A nanobody on the small-residue helices of a Rhodococcus DUF732 protein

Let's begin with the chemistry of the surface. The target is a DUF732 domain-containing protein from Rhodococcus, and the site is mostly helical. Much of it is small: Ala48, Ala49, Ala65, Gly68, Ser69, Ala80 and Ala83 offer little to grip. Among them sit two aromatics, Tyr45 and Phe62, and polar groups such as Ser41, Asn44, Gln52 and Gln58. A binder has to cover the nonpolar parts closely without burying polar groups that have lost their partners.

The binder is a nanobody, numbered sequentially along the chain. Both the structures and the verdicts here are computed, not measured: a structure prediction model scored each interface, and each effect on binding is read from that score.

Target sequence: MPSGFPGPTEPANVDARGQAFLDELKTKGVTVAGNGEIAISTANYICAAKRQGVPNDQISTFVTANVGSEAAASGAEITAEQAGATAQTYIDAASAKYCS
Starting nanobody: QVQLVESGGGLVQAGGSLRLSCAASGNIFSSGVVGWYRQTPGSQRELVATINPAYTSSAGNTNYVDSVKGRFTISGDNAKNTVYLQMSSLKPEDTAVYYCNLLKWDFRRQELYNYWGQGTQVTVSS

The two are predicted to dock like this:
């Protein structure tokens, strides 16, 4: 069932592994904005950083900030603990479904 | 191209304080995560603290390794394009070369760029 294509704005292109990543986020209870373009960009960051040997804490700092900013943009207020937990879900999902 | 220049290192007595600066030639506040790392001879470079200076939310814009929590504070100054590491209650174990790192994400290219400074020596005497 098609679920809410954007209007005449530029559509997001999501490949099979990108959809697998988004599905994993949904399974873990994470809601993403729009068509998941920002979430997919975050997954790309995670994969690139892991390939370069970037320490997990530095990866987590970027992803946590992105999650917090996305929540704030949608009018949600989340705690640092919530943002960090969501960031870990992103990192795990990308590692399992997107980076490999 | 971004160039990073560290300053503020030196010799200090245990229990003392130092403030390190990492000045960037390019904009660090729109697209990256800055990290302070340290390295002793014969060891791998270890992460000390990180900041995403583009995000003002307190929810996860900084991170610290356990050994420096409560003693070190990382902060940014947009106007000066600079990131700081305030080090307090310094211990001999903090003796190391401290490096500034900018990990910059290019959303358009989907590429990660990694920039390093040349390092500044911090020596903590007992």
């Amino acid at each position: 069932m098609p679920s809410g294509f954007p209007g005449p704005t530029e559509p997001a292109n999501v490949d099979a592994r990108g959809q697998a990543f988004l599905d994993e986020l949904k399974t873990k209870g994470v809601t993403v904005a729009g068509n998941g373009e920002i979430a997919i960009s975050t997954a790309n960051y995670i994969c690139a950083a892991k390939r370069q040997g970037v320490p997990n804490d530095q990866i987590s700092t970027f992803v946590t900030a992105n999650v917090g900013s996305e929540a704030a943009a949608s009018g949600a207020e989340i705690t640092a603990e919530q943002a960090g937990a969501t960031a870990q879900t992103y990192i795990d999902a990308a590692s399992a479904k997107y980076c490999s | 191209q971004v160039q990073l220049v560290e300053s503020g290192g030196g010799l200090v007595q245990a229990g003392g304080s130092l403030r390190l600066s990492c000045a960037a030639s390019g904009n660090i506040f729109s697209s990256g995560v800055v990290g302070w790392y340290r390295q002793t001879p014969g060891s791998q470079r270890e992460l000390v603290a990180t900041i995403n200076p583009a995000y003002t939310s307190s929810a996860g814009n900084t991170n610290y390794v356990d050994s420096v929590k409560g003693r070190f504070t990382i902060s940014g100054d947009n106007a000066k394009n600079t990131v700081y590491l305030q080090m307090s209650s310094l211990k001999p174990e903090d003796t190391a070369v401290y490096y500034c790192n900018l990990l910059k994400w290019d959303f358009r290219r989907q590429e990660l760029y990694n920039y390093w400074g040349q390092g500044t020596q911090v020596t903590v005497s007992s």

In the starting model, CDR3 did much of the work. Trp105 packed on target Asn44, Tyr45 and Phe62 and hydrogen-bonded to Ser41, while Leu112 lay on Tyr45, Ala48, Ala49 and Gln52. From CDR1, Val33 packed on Thr61 and Phe62; from CDR2, Tyr55 packed on Ala65. This was the first incumbent.

Round one changed CDR3. With asparagine 101 to aspartate and arginine 108 to tyrosine, target binding was predicted to be preserved, so the incumbent stayed. Asn101 had hydrogen-bonded to target Gln58, and Asp101 did the same. Position 108 had no steady target contact with either residue. Aspartate is close to asparagine in size and still polar, which probably explains the tie.

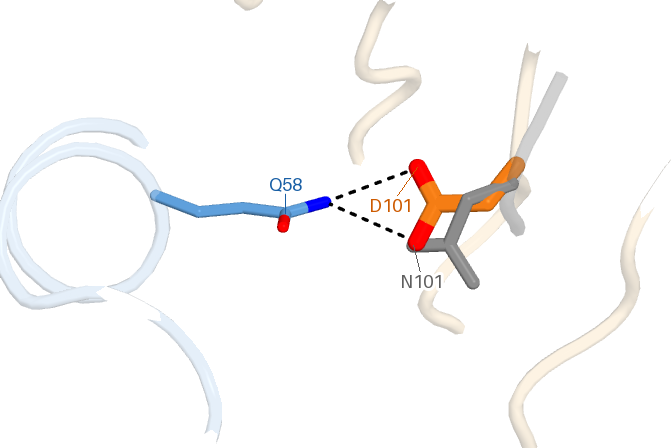
Asparagine 101 to aspartate near target Gln58, with the old side chain in gray, the new one in orange and the target in blue. These views use one predicted model apiece and draw its polar contacts as dashes; only those that persist from model to model count as bonds in the text.

Here's the takeaway for round two, tyrosine 55 to phenylalanine in CDR2 with leucine 103 to tyrosine in CDR3: predicted binding improved. Tyr55 had packed on Ala65; Phe55 packed on Ala65 and Ser69. Leu103 had touched Tyr45, Val54 and Gln58, and Tyr103 kept only the last two. Val33 also gained a backbone hydrogen bond to Gln58. A less polar ring may suit the small residues around 55, but the edits were not separated. Both carried forward.

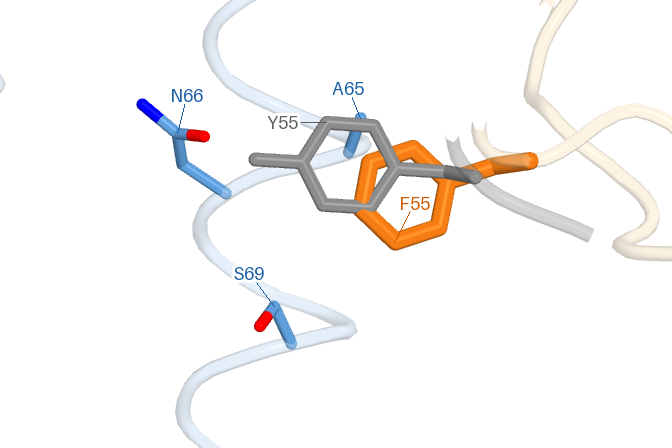
Tyrosine 55 to phenylalanine, with target Ala65, Asn66 and Ser69.

In round three, predicted affinity for the variant with asparagine 101 to leucine and tyrosine 103 to asparagine went down, and by a lot. Leu101 gave up the hydrogen bond to Gln58 and packed on Pro55 and Gln58 instead. Asn103 lost Val54 but gained packing and a hydrogen bond at Tyr45. Elsewhere, Leu112 lost its backbone hydrogen bond to Gln52. Asparagine is a small, polar replacement for a residue that had packed on Val54, a likely part of the cost. The incumbent stayed.

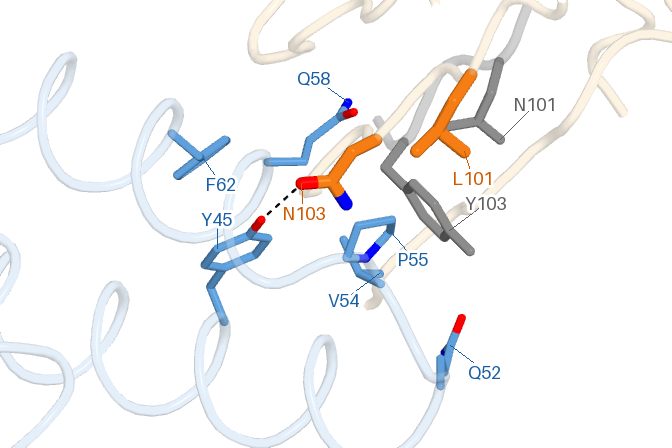
Tyrosine 103 to asparagine and asparagine 101 to leucine, with target Tyr45, Gln52, Val54, Pro55, Gln58 and Phe62.

Round four gave the binder serine 31 to tyrosine in CDR1 and leucine 112 to glutamate in CDR3, and with them it would likely bind the target much worse. Ser31 had only grazed Phe62. Leu112 had packed on Tyr45, Ala48, Ala49 and Gln52, with a backbone hydrogen bond to Gln52. The variant's placement was too uncertain to read new contacts. A negative charge in place of leucine beside two alanines is a plausible culprit. Neither edit was kept.

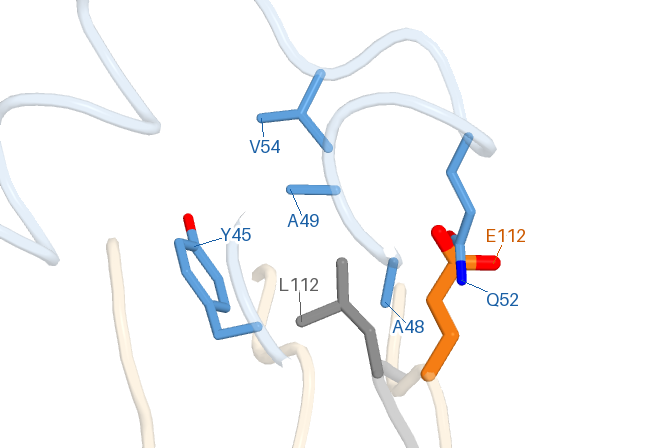
Leucine 112 to glutamate, laid onto the earlier design's pose, with target Tyr45, Ala48, Ala49, Gln52 and Val54.

Round five stayed in CDR3. The sequence containing tyrosine 103 to asparagine and phenylalanine 107 to arginine was predicted to bind the target far more loosely. Tyr103 had packed on Val54 and Gln58, while Phe107 had made only slight contact with Ser41. No trustworthy pose came back. Two aromatic side chains had gone, one replaced by a smaller polar group and the other by a charge, but their shares can't be divided. The incumbent stood.

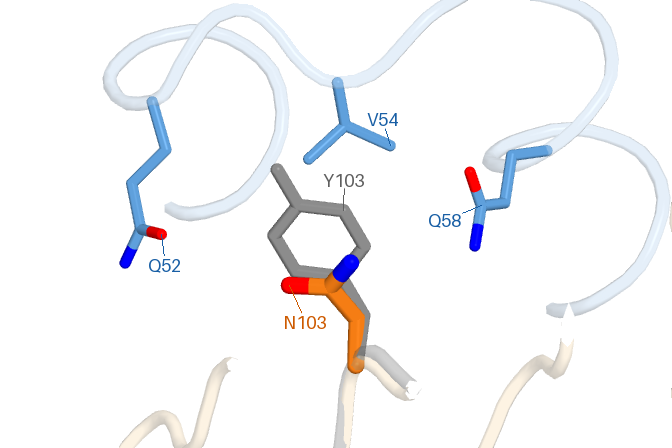
Tyrosine 103 to asparagine, laid onto the earlier design's pose, with target Gln52, Val54 and Gln58.

In round six it was valine 33 to tyrosine in CDR1 and phenylalanine 55 to threonine in CDR2 that were being evaluated, and the result was predicted to be a much looser binder than the incumbent. Val33 had packed on Gln58, Thr61 and Phe62; Phe55 had covered Ala65 and Ser69. The model did not settle on a new arrangement. Tyrosine is much larger than valine, and threonine has no ring to spread over the alanine, so either could have hurt. Both were dropped.

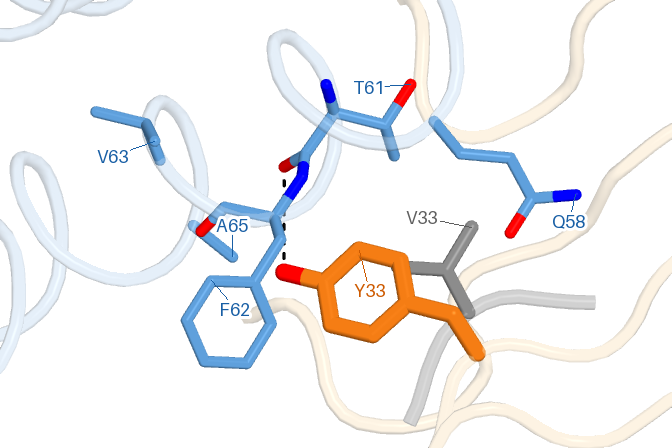
Valine 33 to tyrosine, with target Gln58, Thr61, Phe62, Val63 and Ala65.

Round seven paired valine 34 to threonine in CDR1 with phenylalanine 55 to tyrosine, and in that mutant target binding was predicted to be greatly diminished. Val34 had only brushed Gln58, and Phe55 had packed on Ala65 and Ser69. The new pose was unreliable. Tyrosine 55 had been present in the starting design, so it alone seems a poor explanation for so large a drop. Suspicion shifts toward threonine 34, but the old contacts don't show why. The incumbent was unchanged.

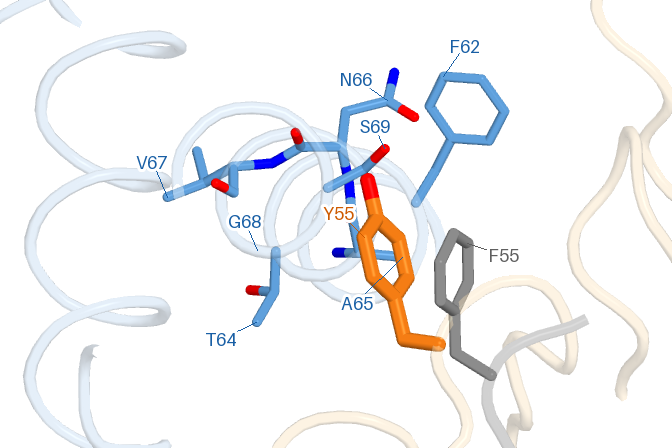
Phenylalanine 55 to tyrosine, laid onto the earlier design's pose, with target Phe62, Thr64, Ala65, Asn66, Val67, Gly68 and Ser69.

Here's the takeaway for round eight, isoleucine 51 to leucine in CDR2 and leucine 112 to isoleucine in CDR3: predicted binding deteriorated badly. Ile51 had barely met Thr61, whereas Leu112 had its full set of contacts from Tyr45 to Gln52. Again the variant could not be placed with confidence. Both swaps preserve size and greasiness, so if position 112 was responsible, side-chain shape may matter there. Nothing carried forward.

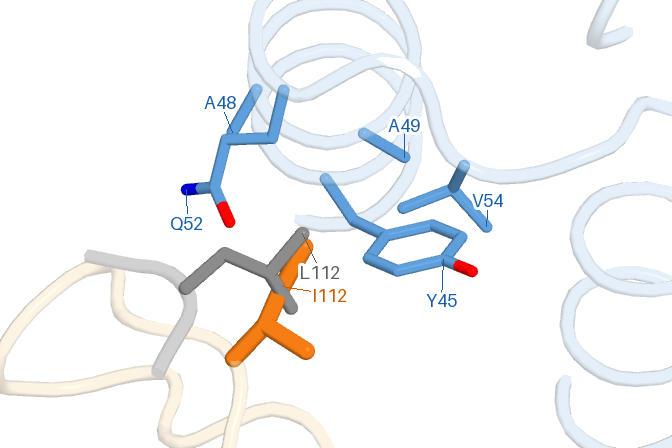
Leucine 112 to isoleucine, with target Tyr45, Ala48, Ala49, Gln52 and Val54.

In round nine, predicted affinity for the valine 33 to phenylalanine, leucine 112 to tryptophan variant went down steeply. Val33 had sat on Gln58, Thr61 and Phe62, and Leu112 on Tyr45, the two alanines and Gln52. No dependable contacts emerged for the replacements. Both are far bulkier than what they replaced, and the likeliest reading is that one or both no longer fitted. The incumbent held its place.

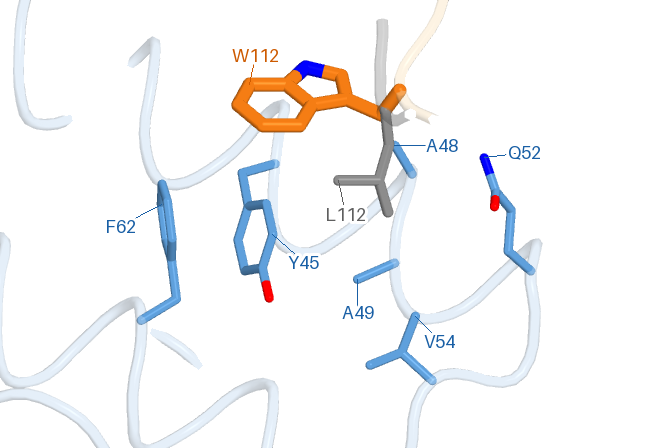
Leucine 112 to tryptophan, laid onto the earlier design's pose, with target Tyr45, Ala48, Ala49, Gln52, Val54 and Phe62.

Given round ten's edits, serine 31 to threonine in CDR1 and leucine 112 to tyrosine in CDR3, the binder would likely bind the target much worse. Ser31 had little contact to lose, only a light touch on Phe62. Leu112 had much more, and with no confident pose we can't see what tyrosine did in its place. Its larger ring and added hydroxyl are plausible problems beside Ala48 and Ala49. The incumbent remained.

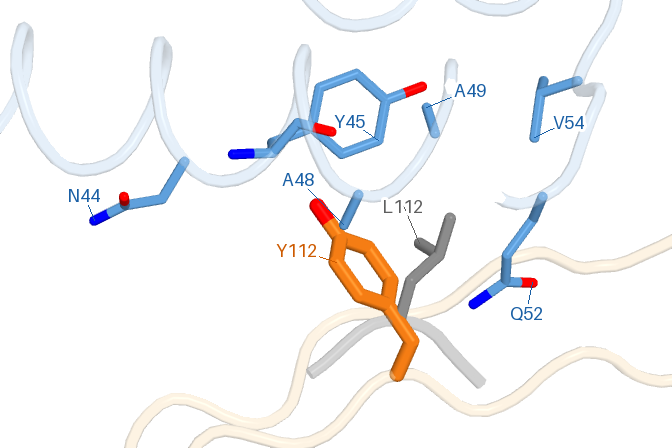
Leucine 112 to tyrosine, laid onto the earlier design's pose, with target Asn44, Tyr45, Ala48, Ala49, Gln52 and Val54.

Round eleven was another CDR3 pair. The sequence containing tyrosine 103 to asparagine and tyrosine 113 to serine was predicted to bind the target far more loosely. This time there was a pose to read. Asn103 lost Val54 but packed on Tyr45 and Gln58 and hydrogen-bonded to Tyr45. Trp105 added Ala48, and Phe107 added Phe62. Position 113 had no steady target contact before or after. The added contacts don't explain the fall; losing a large side chain at 103 may. The incumbent stayed.

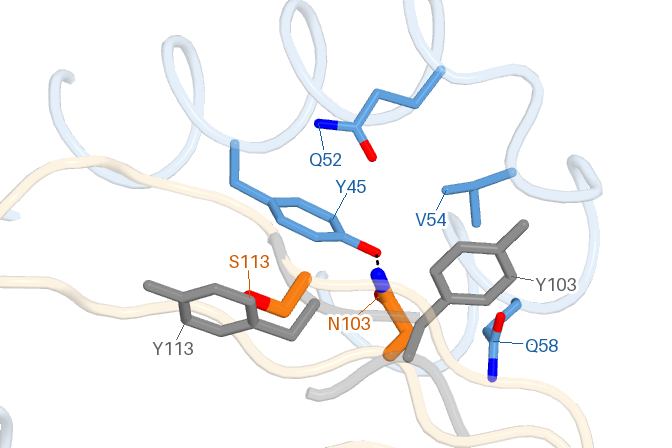
Tyrosine 103 to asparagine and tyrosine 113 to serine, with target Tyr45, Gln52, Val54 and Gln58.

In round twelve it was phenylalanine 55 to leucine and tyrosine 103 to phenylalanine that were being evaluated, and the result was predicted to be a much looser binder than the incumbent. Phe55 had packed on Ala65 and Ser69, Tyr103 on Val54 and Gln58. The new pose was not reliable. Leucine is nonpolar but lacks the flat ring, which may count at 55; phenylalanine keeps the ring at 103, so the contacts give little reason for trouble there. Neither edit was adopted.

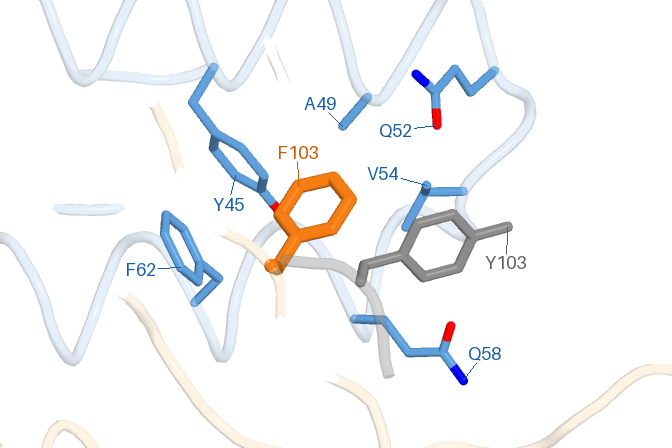
Tyrosine 103 to phenylalanine, with target Tyr45, Ala49, Gln52, Val54, Gln58 and Phe62.

Round thirteen made asparagine 101 to glutamine and tryptophan 105 to leucine, and target binding was predicted to be severely diminished. Asn101 had its hydrogen bond to Gln58. Trp105 had hydrogen-bonded to Ser41 and packed on Asn44, Tyr45 and Phe62. The replacements had no settled position. A leucine side chain cannot hydrogen-bond and has no aromatic surface, so its share of the loss was probably substantial, though glutamine was never tested alone. The incumbent survived.

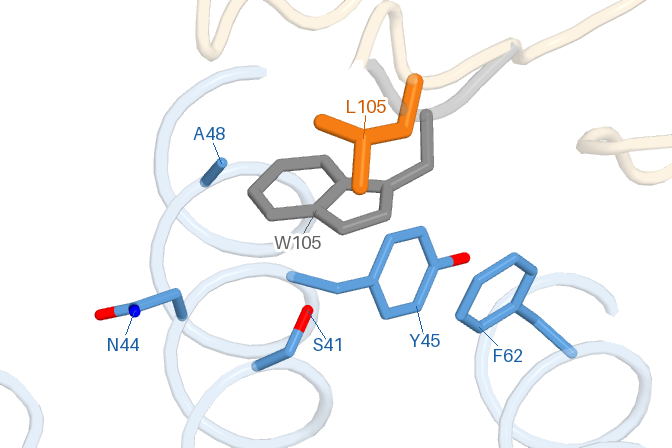
Tryptophan 105 to leucine, laid onto the earlier design's pose, with target Ser41, Asn44, Tyr45, Ala48 and Phe62.

Here's the takeaway for round fourteen, asparagine 52 to glycine in CDR2 and asparagine 114 to threonine in CDR3: predicted binding improved. Asn52 had packed on Ala65; Gly52 only grazed Thr61. Pro53 now packed on Ala65, and Phe55 reached Thr64 and Gly68 while leaving Ser69. Thr114 hydrogen-bonded to Gln52, which Asn114 had scarcely met. Removing the side chain at 52 may have made room for its neighbours, but the two edits share the credit. Both went into the new incumbent.

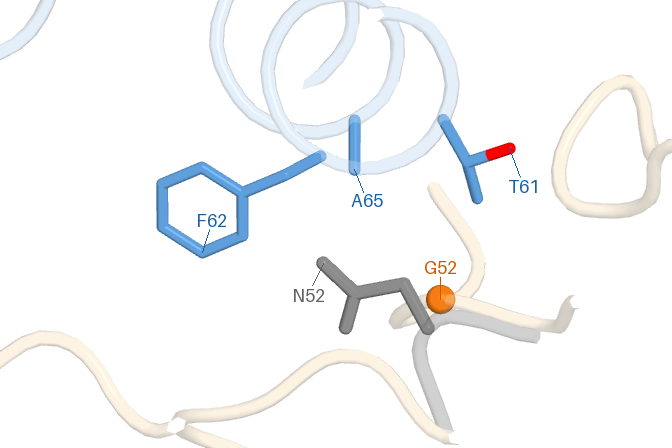
Asparagine 52 to glycine, with target Thr61, Phe62 and Ala65.

In round fifteen, predicted affinity for the asparagine 101 to aspartate, tyrosine 103 to leucine variant went up. Asp101 kept the hydrogen bond to Gln58, and Leu103 packed on Val54 and Gln58 just as Tyr103 had. Phe107 gained Glu37, while Trp105 lost Ala48. Such modest changes don't really explain the gain. They do suggest that leucine can replace tyrosine at 103. Both edits carried forward.

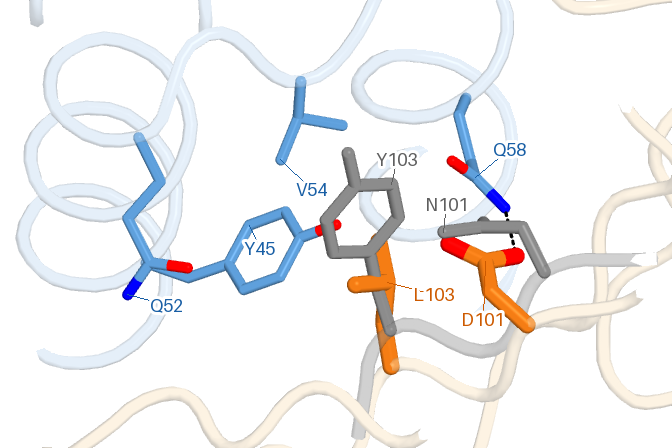
Tyrosine 103 to leucine and asparagine 101 to aspartate, with target Tyr45, Gln52, Val54 and Gln58.

Given round sixteen's CDR3 edits, tryptophan 105 to tyrosine and arginine 108 to histidine, the binder would likely bind the target much worse. Trp105 had held Ser41, Asn44, Tyr45 and Phe62, while Arg108 had no steady target contact. The variant's pose was uncertain. Tyrosine is aromatic and polar but smaller than tryptophan, so lost coverage is a reasonable guess. The incumbent stayed.

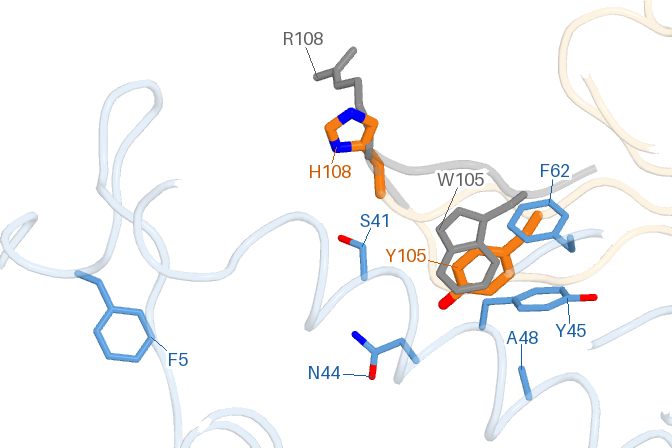
Tryptophan 105 to tyrosine and arginine 108 to histidine, with target Phe5, Ser41, Asn44, Tyr45, Ala48 and Phe62.

Round seventeen returned to two familiar positions. The sequence containing phenylalanine 55 to threonine and leucine 103 to asparagine was predicted to bind the target far more loosely. By now Phe55 packed on Thr64, Ala65, Gly68, Ile78, Ala80 and Ala83; Thr55 kept no steady contact. Asn103 barely reached Val54 and Gln58. New contacts from Pro53, Asn61 and Trp105 did not make up for it. Two nonpolar side chains had given way to smaller, more polar ones, the likely reason. The incumbent was kept.

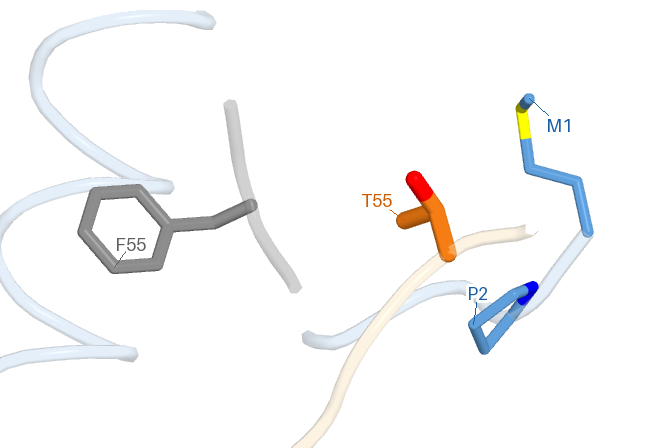
Phenylalanine 55 to threonine, with the old binder laid onto the new pose and target Met1 and Pro2 drawn.

In round eighteen it was glycine 35 to glutamine in CDR1 and phenylalanine 55 to threonine in CDR2 that were being evaluated, and the result was predicted to be a much looser binder than the incumbent. Gly35 had barely touched Gln58, while Phe55 had its broad set of contacts. No firm pose was found. Threonine is too small to replace that ring's coverage, but putting a long side chain where glycine had none may also have done harm. Both were rejected.

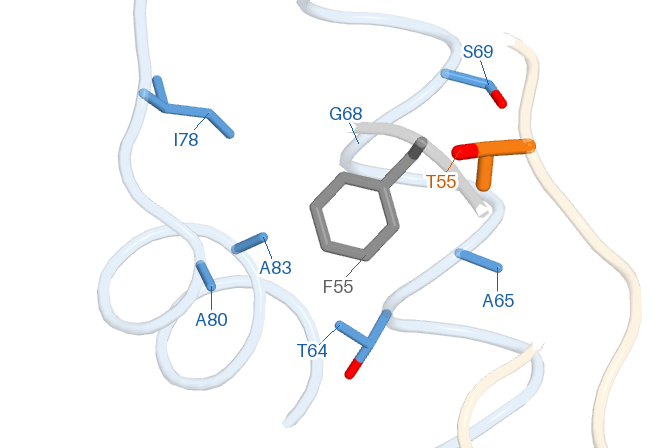
Phenylalanine 55 to threonine, with target Thr64, Ala65, Gly68, Ser69, Ile78, Ala80 and Ala83.

Round nineteen made aspartate 101 to threonine and leucine 103 to isoleucine in CDR3, and target binding was predicted to be greatly diminished. Asp101 had hydrogen-bonded to Gln58, and Leu103 had packed on Val54 and Gln58. The replacements could not be placed confidently. Threonine lacks aspartate's charge, while isoleucine matches leucine in size, so the contacts alone don't account for so large a drop. The incumbent stood.

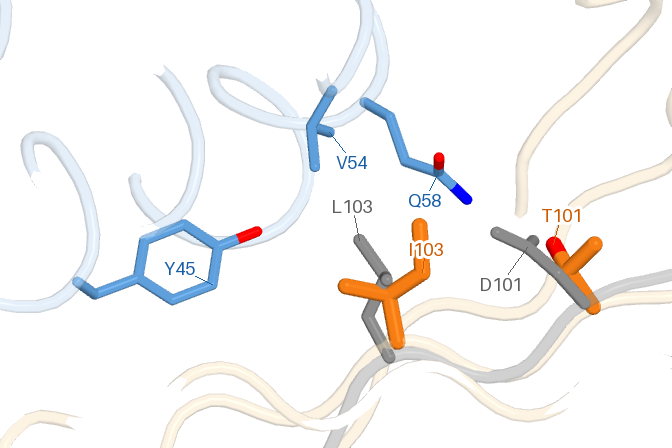
Leucine 103 to isoleucine and aspartate 101 to threonine, laid onto the earlier design's pose, with target Tyr45, Val54 and Gln58.

The overall best was therefore the round fifteen design, predicted to be far better than the start. It differs from the start by Gly52, Phe55, Asp101 and Thr114; position 103 had returned to leucine.

Final nanobody: QVQLVESGGGLVQAGGSLRLSCAASGNIFSSGVVGWYRQTPGSQRELVATIGPAFTSSAGNTNYVDSVKGRFTISGDNAKNTVYLQMSSLKPEDTAVYYCDLLKWDFRRQELYTYWGQGTQVTVSS

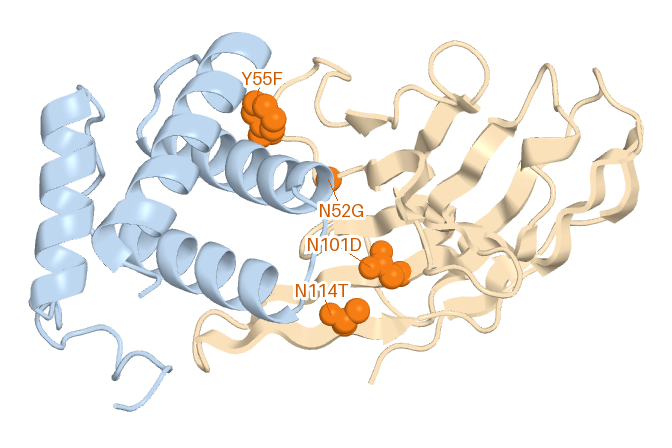
The whole final complex, target in pale blue and binder in pale orange, with side chains that differ from the start shown as orange spheres.

So what does this target want from a binder? The predictions favor a flat, nonpolar ring at 55, laid over Ala65, Gly68, Ala80 and Ala83. Tyrosine served in the start, but threonine fell in three rounds and leucine in one, always with a partner edit. They favor leucine at 112, against Tyr45, Ala48 and Ala49: glutamate, isoleucine, tryptophan and tyrosine all appeared in much weaker variants, though never alone. Tryptophan at 105 joins aromatic packing to a hydrogen bond with Ser41, and neither leucine nor tyrosine replaced it successfully in the pairs tried.

Around Gln58, a short polar side chain at 101, asparagine or aspartate, looks best. At 103, leucine and tyrosine both appeared in successful designs, while asparagine sank all four of its pairs. Valine at 33 is the safer choice over larger aromatics, and the gain with Gly52 and Thr114 is worth keeping as a pair. What to avoid, then, is charge or extra bulk against the alanines at 112, and small polar groups where 55 and 103 need nonpolar cover. Since every round changed two residues, these remain strong hints, and single edits would be the way to test them.